The target is a bacterial HTH crp-type domain-containing protein.

Target sequence: MIGNLALLDVYARVARIIRDLAQKQGEPVDGGLLIKERPTQQEIAGLIGTSRETVSRALNDFTRRGLLEMQGKKILVRWGFLQKVEDAA

Starting antibody Fv, with its heavy chain (HC) and light chain (LC) each numbered sequentially: VH: QVQLQESGPGLVKPSETLSLTCTVSGGSVSRRYWSWIRQPPGKGLEWIGYITRHGITSYNPSLKSRVTISVDTAKNQFSLNLNSVTAADTAVYYCARHSGYDPKTKRWLDSLDVWGQGTPVTVSS VL: DIVMTQSPLSLPVTPGEPASMSCRSSQSLLYGKGNNFLDWYLQKPGQSPQLLIYLASNRASGVSDRFSGSGSGTNFTLKISRVEAEDVGVYYCMQTFFTPLTFGPGTKVDIK

Folding the sequences together gives this model.
């Protein structure tokens, strides 16, 4: 799947990578799971077959919607994010 | 038993910065999540933002990024700065503690289980 | 932002009788099979809010068993089995599922 369909699906693939990292290594904290040291955006892009810029836009969208909170290498993944990823599956 | 007390000026001029401090007694500021909440006269509650024990902050978009919340571990305090205030920022300001781990449900929660008394702030010339 | 609404906004009550109020959220607050991230707070006249109910149905420490919470997803109910004069105040629901954390507009409970 190359071109437009891969781009339409990429936000979902970013979300699943974040969910999987949170479930595998996340520390339970108030409101969700804390990823203490995330992969770089370039590493995420490599894992899902897209550009770093597209990963950046997806993460910024999730943050704006109150689903993730990011500072440095840390991501707080809120329970609402985890449920939305599950609902989309 | 944890107690919270807000402090700061009760009167702030328009366009200036509102600075409030919450002093934590009976617990460590570095071990919990902490919120600021406000209530305009005769109105409901508005969450301003929080700071986590991991240094992550989250702010209500309604305040247009005018907000900074910070921690002073040496003084066992956390603080609110709200820039460029207007009359719409007149309210009672509360600090509050997030409940954290609840052994009854085995969940980590954002419930606000301890509140300060509230400090009224008026924005006026 | 998740919008919280409450009904009724004003609830006159008679001591000794039951009372009930609702809270609705614009999106589901359900995590997994039973965790609804919805709190109830009471603000008595002249006081700070106090936590009554968390995760939709769990009473906070020291809260009378006259208070019970129920509901799931987008619809939640707080009930008082026998109203007492000390129950007067404004009851707020608040969601903790997404940021910003958002309160409902409140249900003001007064003696008739």
């Amino acid at each position: 799947m190359i071109g437009n369909l891969a781009l339409l699906d990429v936000y979902a693939r970013v979300a699943r990578i974040i969910r999987d990292l949170a479930q595998k290594q996340g520390e339970p904290v108030d409101g969700g799971l804390l990823i203490k040291e995330r992969p770089t955006q370039q590493e995420i892009a490599g894992l899902i077959g897209t550009s770093r810029e597209t990963v950046s836009r997806a993460l910024n969208d999730f943050t704006r919607r109150g689903l993730l909170e990011m500072q440095g290498k840390k991501i707080l993944v809120r329970w609402g994010f985890l449920q939305k990823v599950e609902d989309a599956a | 038993q944890v107690q919270l007390q807000e402090s700061g000026p009760g009167l702030v001029k328009p366009s200036e910065t509102l600075s409030l401090t919450c002093t934590v007694s009976g617990g460590s500021v570095s071990r919990r999540y902490w919120s600021w909440i406000r209530q305009p006269p005769g109105k409901g509650l508005e969450w301003i933002g929080y700071i986590t024990r991991h240094g992550i902050t989250s702010y209500n978009p309604s305040l247009k990024s005018r907000v900074t919340i910070s921690v002073d571990t040496a003084k066992n305090q956390f603080s609110l700065n709200l820039n460029s205030v207007t009359a719409a920022d007149t309210a009672v300001y509360y600090c509050a503690r997030h409940s954290g781990y609840d052994p009854k449900t085995k969940r980590w929660l954002d419930s606000l289980d301890v509140w300060g008394q509230g400090t009224p702030v008026t924005v006026s010339s | 932002d998740i919008v919280m609404t409450q009904s009724p906004l004003s609830l006159p009550v008679t001591p000794g009788e039951p009372a009930s109020m609702s809270c609705r959220s614009s999106q589901s607050l359900l995590y997994g099979k039973g965790n609804n991230f919805l709190d109830w707070y009471l603000q008595k006249p002249g006081q700070s809010p106090q936590l009554l109910i968390y995760l939709a149905s769990n009473r906070a420490s020291g809260v009378s068993d006259r208070f019970s919470g129920s509901g799931s997803g987008t619809n939640f109910t707080l009930k008082i089995s026998r109203v007492e004069a000390e129950d007067v105040g404004v009851y707020y629901c608040m969601q903790t599922f997404f940021t910003p954390l958002t309160f409902g507009p409140g249900t003001k409970v007064d003696i008739k």

All structures and binding outcomes here come from computation, and none has been measured.

HC Asp110, in CDR-H3, forms a salt bridge with target Arg78 but also presses against the like-charged Asp30. What does reversing its charge with D110R do? The variant is predicted to bind far more weakly, and no reliable pose emerges. Arginine could pair with Asp30, but it probably brings too much length and an unwelcome positive charge close to Arg78.

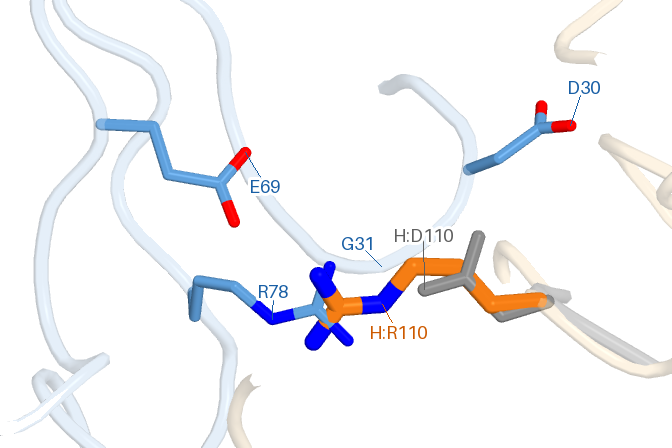
HC D110R is overlaid on the earlier pose near target Asp30, Gly31, Glu69 and Arg78, with the old side chain gray, the new one orange and the target blue. Only one of the repeated predictions is pictured each time, with dashes for its possible hydrogen bonds; only those that persist from model to model count as bonds in the text.

HC Thr52, in CDR-H2, only grazes target Leu76. How does the design respond to T52W? It underperforms badly in silico and cannot be placed on the target with confidence. A light contact need not mean spare room, and the large indole ring may crowd the interface or the loop itself.

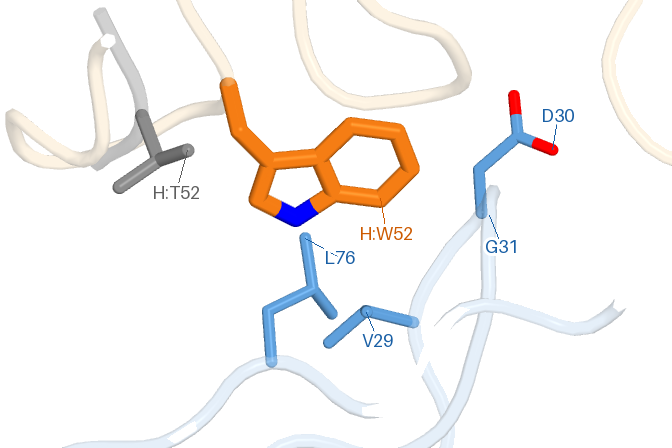
HC T52W is shown with target Val29, Asp30, Gly31 and Leu76.

HC Tyr33 rests on target Val29 and Asp30, LC Tyr31 lies against Trp79 and Leu82, and LC Leu101 brushes Arg78. What follows from combining HC Y33F, LC Y31T and LC L101F? The result is far inferior by the score, with no trustworthy pose. A hydroxyl is removed, a ring is lost and bulk is added all at once, so this round cannot separate their effects.

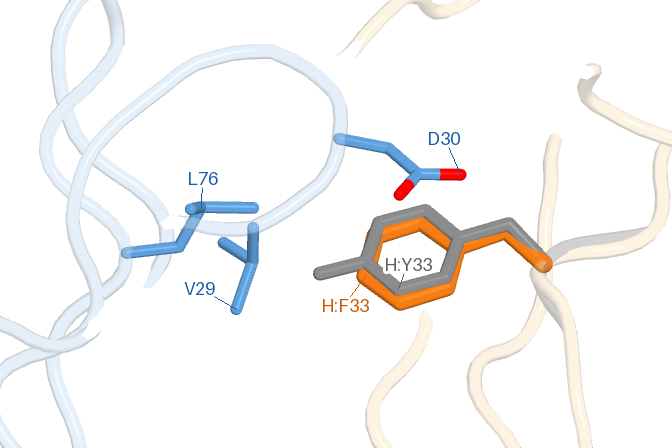
HC Y33F is overlaid on the earlier pose beside target Val29, Asp30 and Leu76.

LC Phe97, in CDR-L3, covers target Trp79, Gly80 and Gln83, and its backbone hydrogen-bonds to that of Gly80. How does F97V compare with the current lead? It is expected to be a much weaker binder, and its pose is uncertain. Valine is hydrophobic too, but its short, branched side chain probably cannot reach across this helical surface.

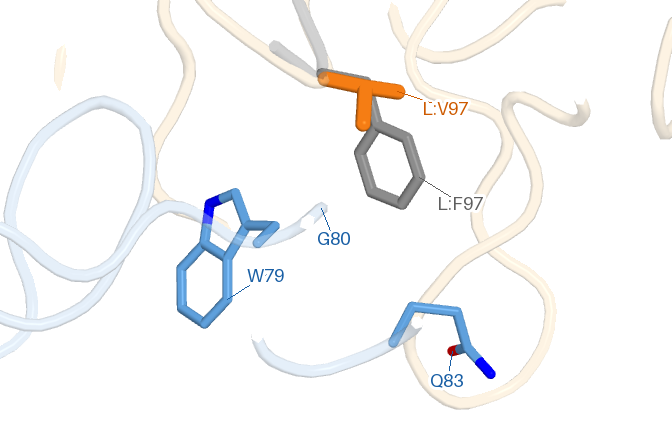
LC F97V is overlaid on the earlier pose with target Trp79, Gly80 and Gln83.

LC Tyr31, in CDR-L1, packs against target Trp79 and Leu82. What happens with Y31T alone? The modelled interface deteriorates sharply, leaving no dependable pose. Threonine keeps a hydroxyl but lacks the ring, which suggests that broad contact with these hydrophobic residues matters. This mutation could by itself account for the result of the earlier triple, though its two partners remain untested alone.

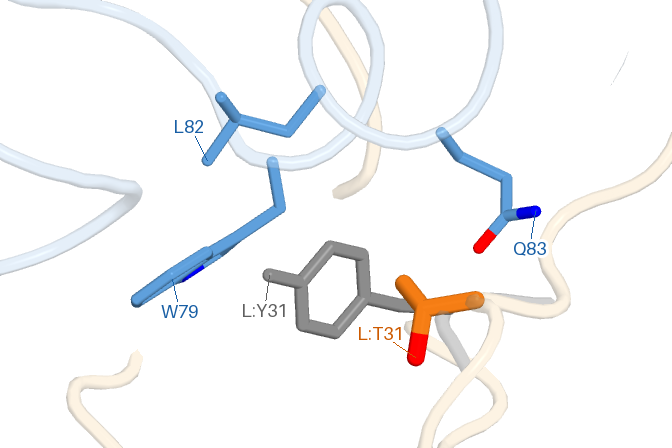
LC Y31T is overlaid on the earlier pose next to target Trp79, Leu82 and Gln83.

LC Phe97 still lies over target Trp79, Gly80 and Gln83. What does F97M do there? This design is predicted to bind more tightly and becomes the current lead. Methionine keeps the backbone hydrogen bond to Gly80 and the packing on Gly80 and Gln83, though not the Trp79 contact in this model. No added contact explains the gain, but a long, flexible side chain may fit the helix better than either a rigid ring or a short valine.

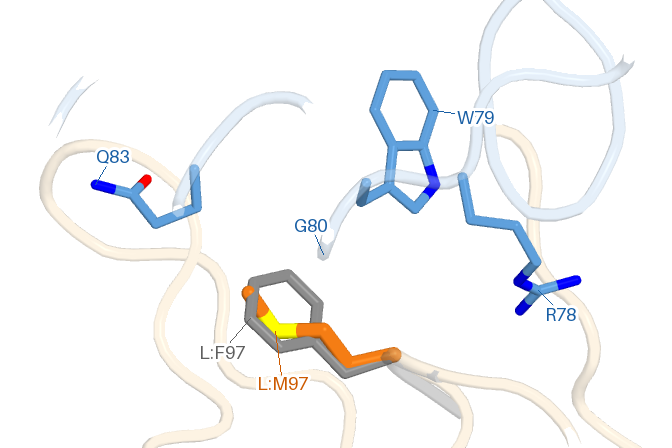
LC F97M is shown with target Arg78, Trp79, Gly80 and Gln83.

HC Ser58 hydrogen-bonds to target Glu69, HC Trp108 spans Pro28, Val29 and Asp30, and LC Tyr31 touches Trp79. What comes of HC S58H, HC W108Y and LC Y31W together? The combination heavily underperforms the current lead in silico and yields no convincing pose. Histidine might crowd Glu69, or tryptophan might sit awkwardly against Trp79, but no single mutation can be blamed.

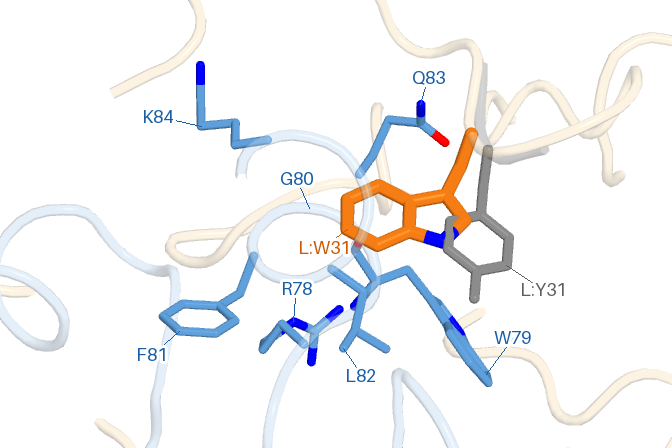
LC Y31W is overlaid on the earlier pose along target residues Arg78 to Lys84.

HC Thr57 skims target Gln71, HC Trp108 covers Pro28 through Asp30, and HC Asp110 sits between Asp30 and its salt-bridge partner Arg78. How do the HC mutations T57I, W108Y and D110A fare as a set? The modelled interface improves, and all three join LC F97M in the current lead.

HC Ile57 makes a backbone hydrogen bond to target Gln71, and HC Tyr108 keeps the Pro28 and Val29 contacts. HC Ala110 gives up the salt bridge but packs on Asp30 and bonds to it backbone to backbone. HC Tyr33 and HC Ile56 now reach Leu76, while LC Thr99 loses its hydrogen bond to Glu69. Relief of the repulsion with Asp30 is a plausible contributor, although the credit belongs to the set. Evidently HC W108Y, shared with the previous round, can be accommodated.

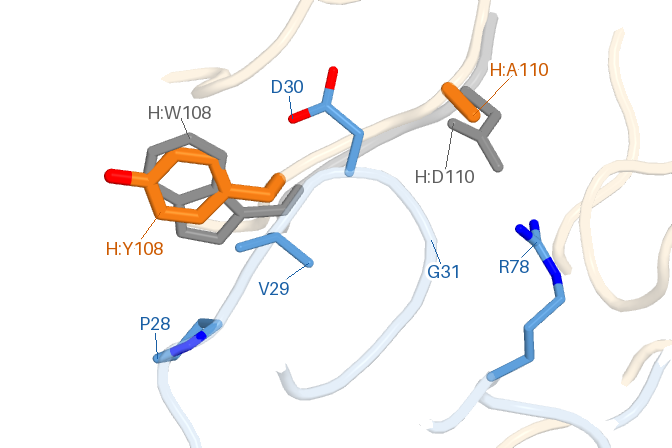
HC W108Y and D110A are shown with target Pro28, Val29, Asp30, Gly31 and Arg78.

HC Ile56, in CDR-H2, packs against target Glu69, Lys74 and Leu76. What is the effect of I56L? Predicted binding is essentially unchanged, and the current lead stays. Leucine retains only the Glu69 contact, while HC His54 trades its backbone hydrogen bond with Lys74 for a hydrogen bond with Glu27. The loop seems able to adjust to either isomer.

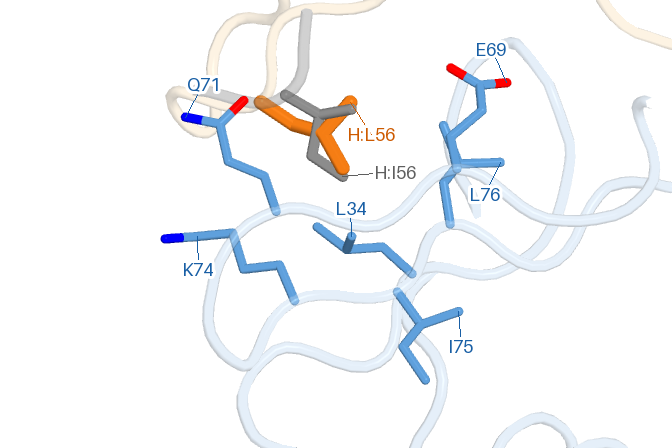
HC I56L is shown among target Leu34, Glu69, Gln71, Lys74, Ile75 and Leu76.

LC Tyr31 contacts target Trp79, Leu82 and Gln83, and LC Phe98 contacts Leu67, Gly80 and Lys84. LC Thr99 packs on Glu69 and Arg78, with a backbone bond to Gly66. Where do the LC mutations Y31W, F98L and T99N leave the design? It is expected to be a far weaker binder.

LC Trp31 keeps the same partners, LC Asn99 adds hydrogen bonds to target Glu69 and Arg78, and the CDR-L1 backbone gains bonds to Gln83. However, LC Leu98 loses Lys84, HC Tyr50 loses Glu69 and HC Tyr33 loses Leu76. Asparagine may compete with HC Tyr50 for Glu69, though the three mutations are not separated. Extra hydrogen bonds do not guarantee a better prediction.

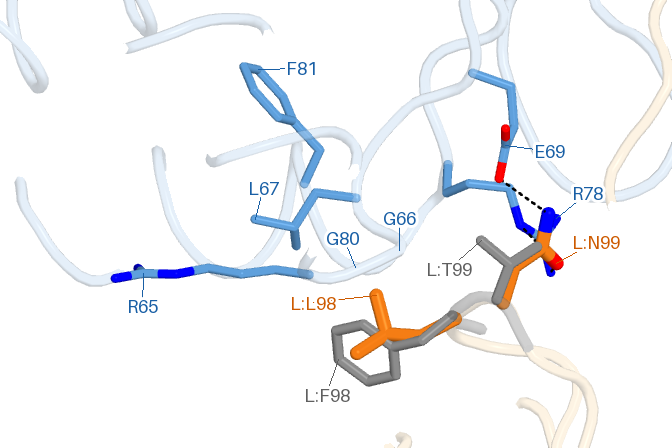
LC F98L and T99N are shown with target Arg65, Gly66, Leu67, Glu69, Arg78, Gly80 and Phe81.

LC Gly32, in CDR-L1, hydrogen-bonds to target Gln83 through its backbone. What does G32V bring? The variant is inferior by the score. The Gln83 bond survives, but HC Ser58 loses its hydrogen bond to Glu69 elsewhere in the interface. Local contacts do not explain the decline, though valine may strain a loop shape that comes easily to glycine.

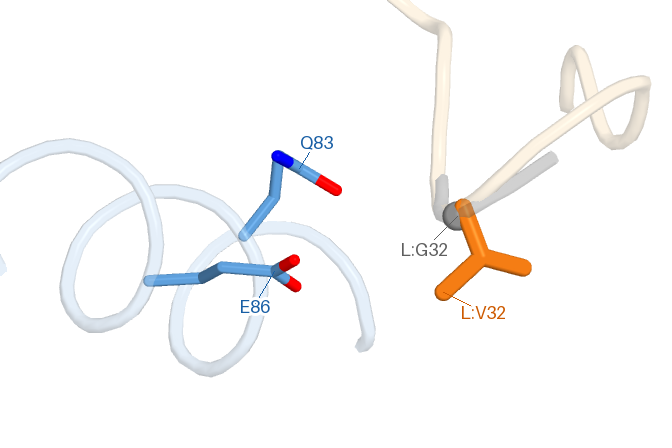
LC G32V is shown beside target Gln83 and Glu86.

HC Gly55, in CDR-H2, makes a backbone hydrogen bond to target Gln71. How does G55D turn out? It performs about level with the current lead in silico and is not adopted. Aspartate loses the bond and only brushes Gln71 and Lys74, forming no salt bridge, while HC Gly100 gains a backbone bond to Asp30. The loss and gain may roughly cancel.

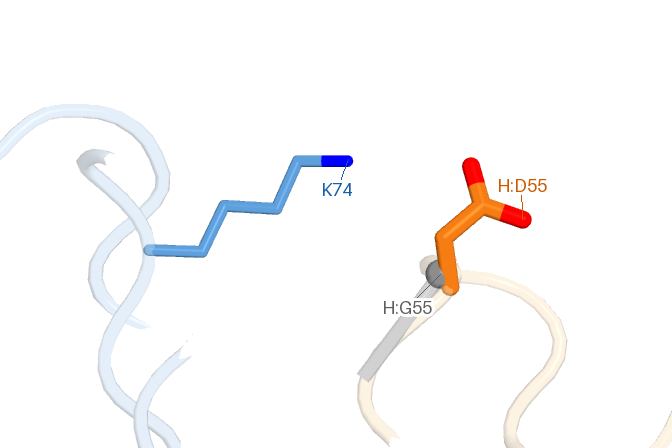
HC G55D is shown near target Lys74.

HC Tyr50, in CDR-H2, hydrogen-bonds to both target Glu69 and Arg78 and packs on Glu69. What happens with Y50T? The design is predicted to bind much more weakly, with no credible pose. Both residues carry a hydroxyl, but threonine is probably too short to deliver it to the charged pair.

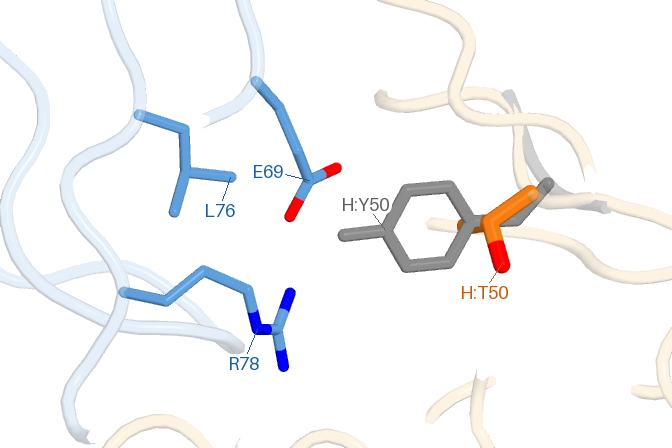
HC Y50T is overlaid on the earlier pose with target Glu69, Leu76 and Arg78.

HC Tyr33 packs on target Val29, Asp30 and Leu76, HC Gly55 bonds to Gln71, and LC Tyr31 covers Trp79, Leu82 and Gln83. What results from HC Y33R, HC G55Q and LC Y31S? The modelled interface deteriorates severely, and the pose is unresolved. Serine echoes the costly threonine at LC position 31, and arginine may suit Val29 and Leu76 poorly, but their shares are unknown.

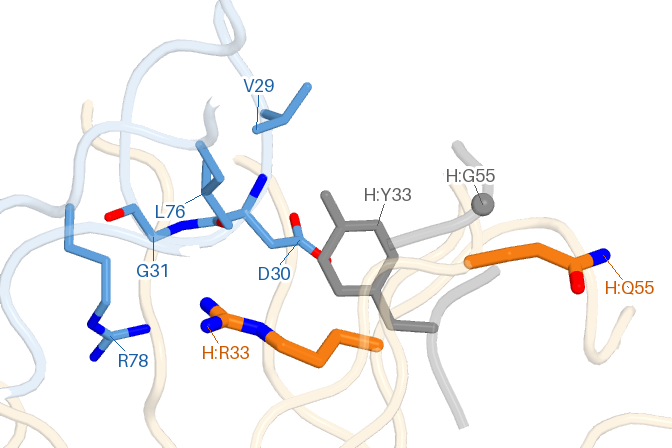
HC Y33R and G55Q are shown with target Val29, Asp30, Gly31, Leu76 and Arg78.

HC Ile57 hydrogen-bonds to target Gln71 through its backbone. Does I57N make a difference? It is far inferior by the score. Asparagine makes only glancing contact with Gln71, HC Ile56 loses Leu76, and LC Thr99 loses Glu69. Threonine and isoleucine both branch at the beta carbon, so that shape may help hold this stretch of CDR-H2 in position.

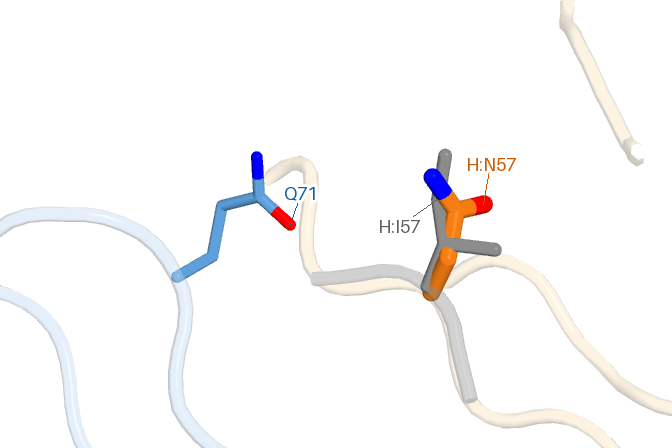
HC I57N is shown beside target Gln71.

HC Gly100, in CDR-H3, lies just within reach of target Asp30. How does G100Q compare? The variant is expected to be a weaker binder. Glutamine makes no firmer contact, and three backbone hydrogen bonds disappear: those from HC Gly55 and HC Ile57 to Gln71, and from HC Ala110 to Asp30. The added side chain may nudge the heavy-chain loops out of alignment.

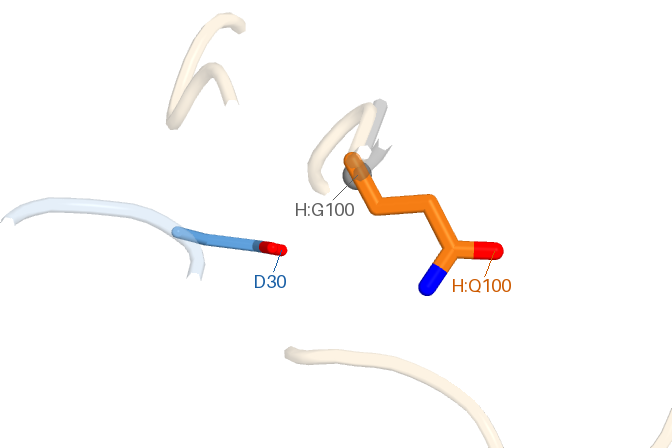
HC G100Q is shown next to target Asp30.

HC Tyr108 packs on target Pro28 and Val29, LC Gly32 bonds to Gln83, and LC Phe98 contacts Leu67, Gly80 and Lys84. What do HC Y108I, LC G32R and LC F98Y do together? The design underperforms by a wide margin in silico. The pose shifts, and none of the new residues holds a steady contact. HC Arg53 also loses its salt bridge to Asp30, HC Tyr33 leaves Leu76, and HC Gly55 leaves Gln71. Disturbing several anchors at once probably unseats the antibody, with no one mutation singled out.

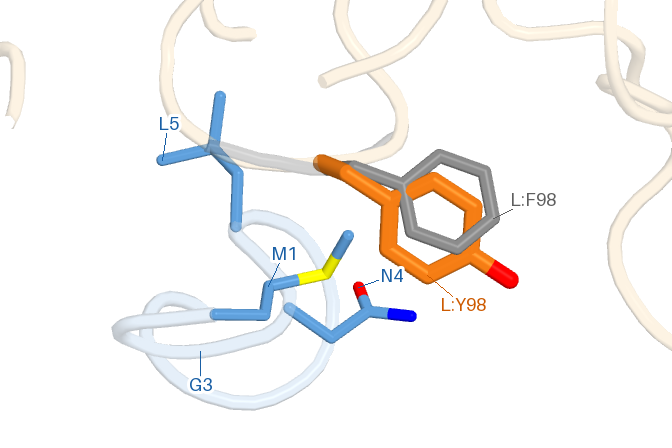
LC F98Y is shown with the old binder overlaid on the new pose, near target Met1, Gly3, Asn4 and Leu5.

The best design overall comes from round eight and carries LC F97M with HC T57I, W108Y and D110A. It is predicted to bind far more tightly than the start, through a confidently modelled interface.

Final sequence: VH: QVQLQESGPGLVKPSETLSLTCTVSGGSVSRRYWSWIRQPPGKGLEWIGYITRHGIISYNPSLKSRVTISVDTAKNQFSLNLNSVTAADTAVYYCARHSGYDPKTKRYLASLDVWGQGTPVTVSS VL: DIVMTQSPLSLPVTPGEPASMSCRSSQSLLYGKGNNFLDWYLQKPGQSPQLLIYLASNRASGVSDRFSGSGSGTNFTLKISRVEAEDVGVYYCMQTMFTPLTFGPGTKVDIK

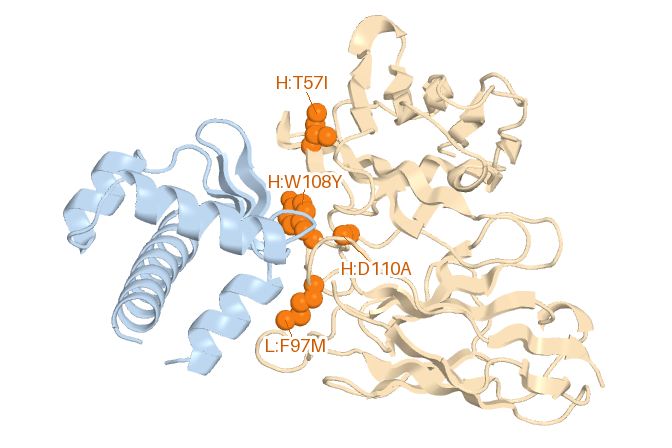
The whole final complex has the target in pale blue, the binder in pale orange and the side chains that differ from the start as orange spheres.

On the target helix from Trp79 to Lys84, the predictions favor substantial, largely hydrophobic side chains: tyrosine at LC 31, methionine at LC 97 and the retained phenylalanine at LC 98. In the final model, LC Met97 also reaches Trp79 and makes a backbone bond to Arg78. At the charged pair Glu69 and Arg78, they favor the long reach of HC Tyr50, supported by the small hydroxyl-bearing HC Ser58 and LC Thr99.

Around target Pro28 to Asp30, the preferred design has aromatic rings at HC 33 and 108, a salt bridge from HC Arg53 and a small, neutral alanine at HC 110, although the choices at 108 and 110 come only as part of a set. Near Gln71, it has isoleucine at HC 57, while HC 55 and 56 show some tolerance.

The predictions argue against short side chains at LC 31, LC 97 and HC 50, tryptophan at HC 52, asparagine at HC 57 and arginine at HC 110. They also favor keeping the glycines at LC 32 and HC 100, where the larger residues tried add no contact and backbone or side-chain hydrogen bonds are lost elsewhere.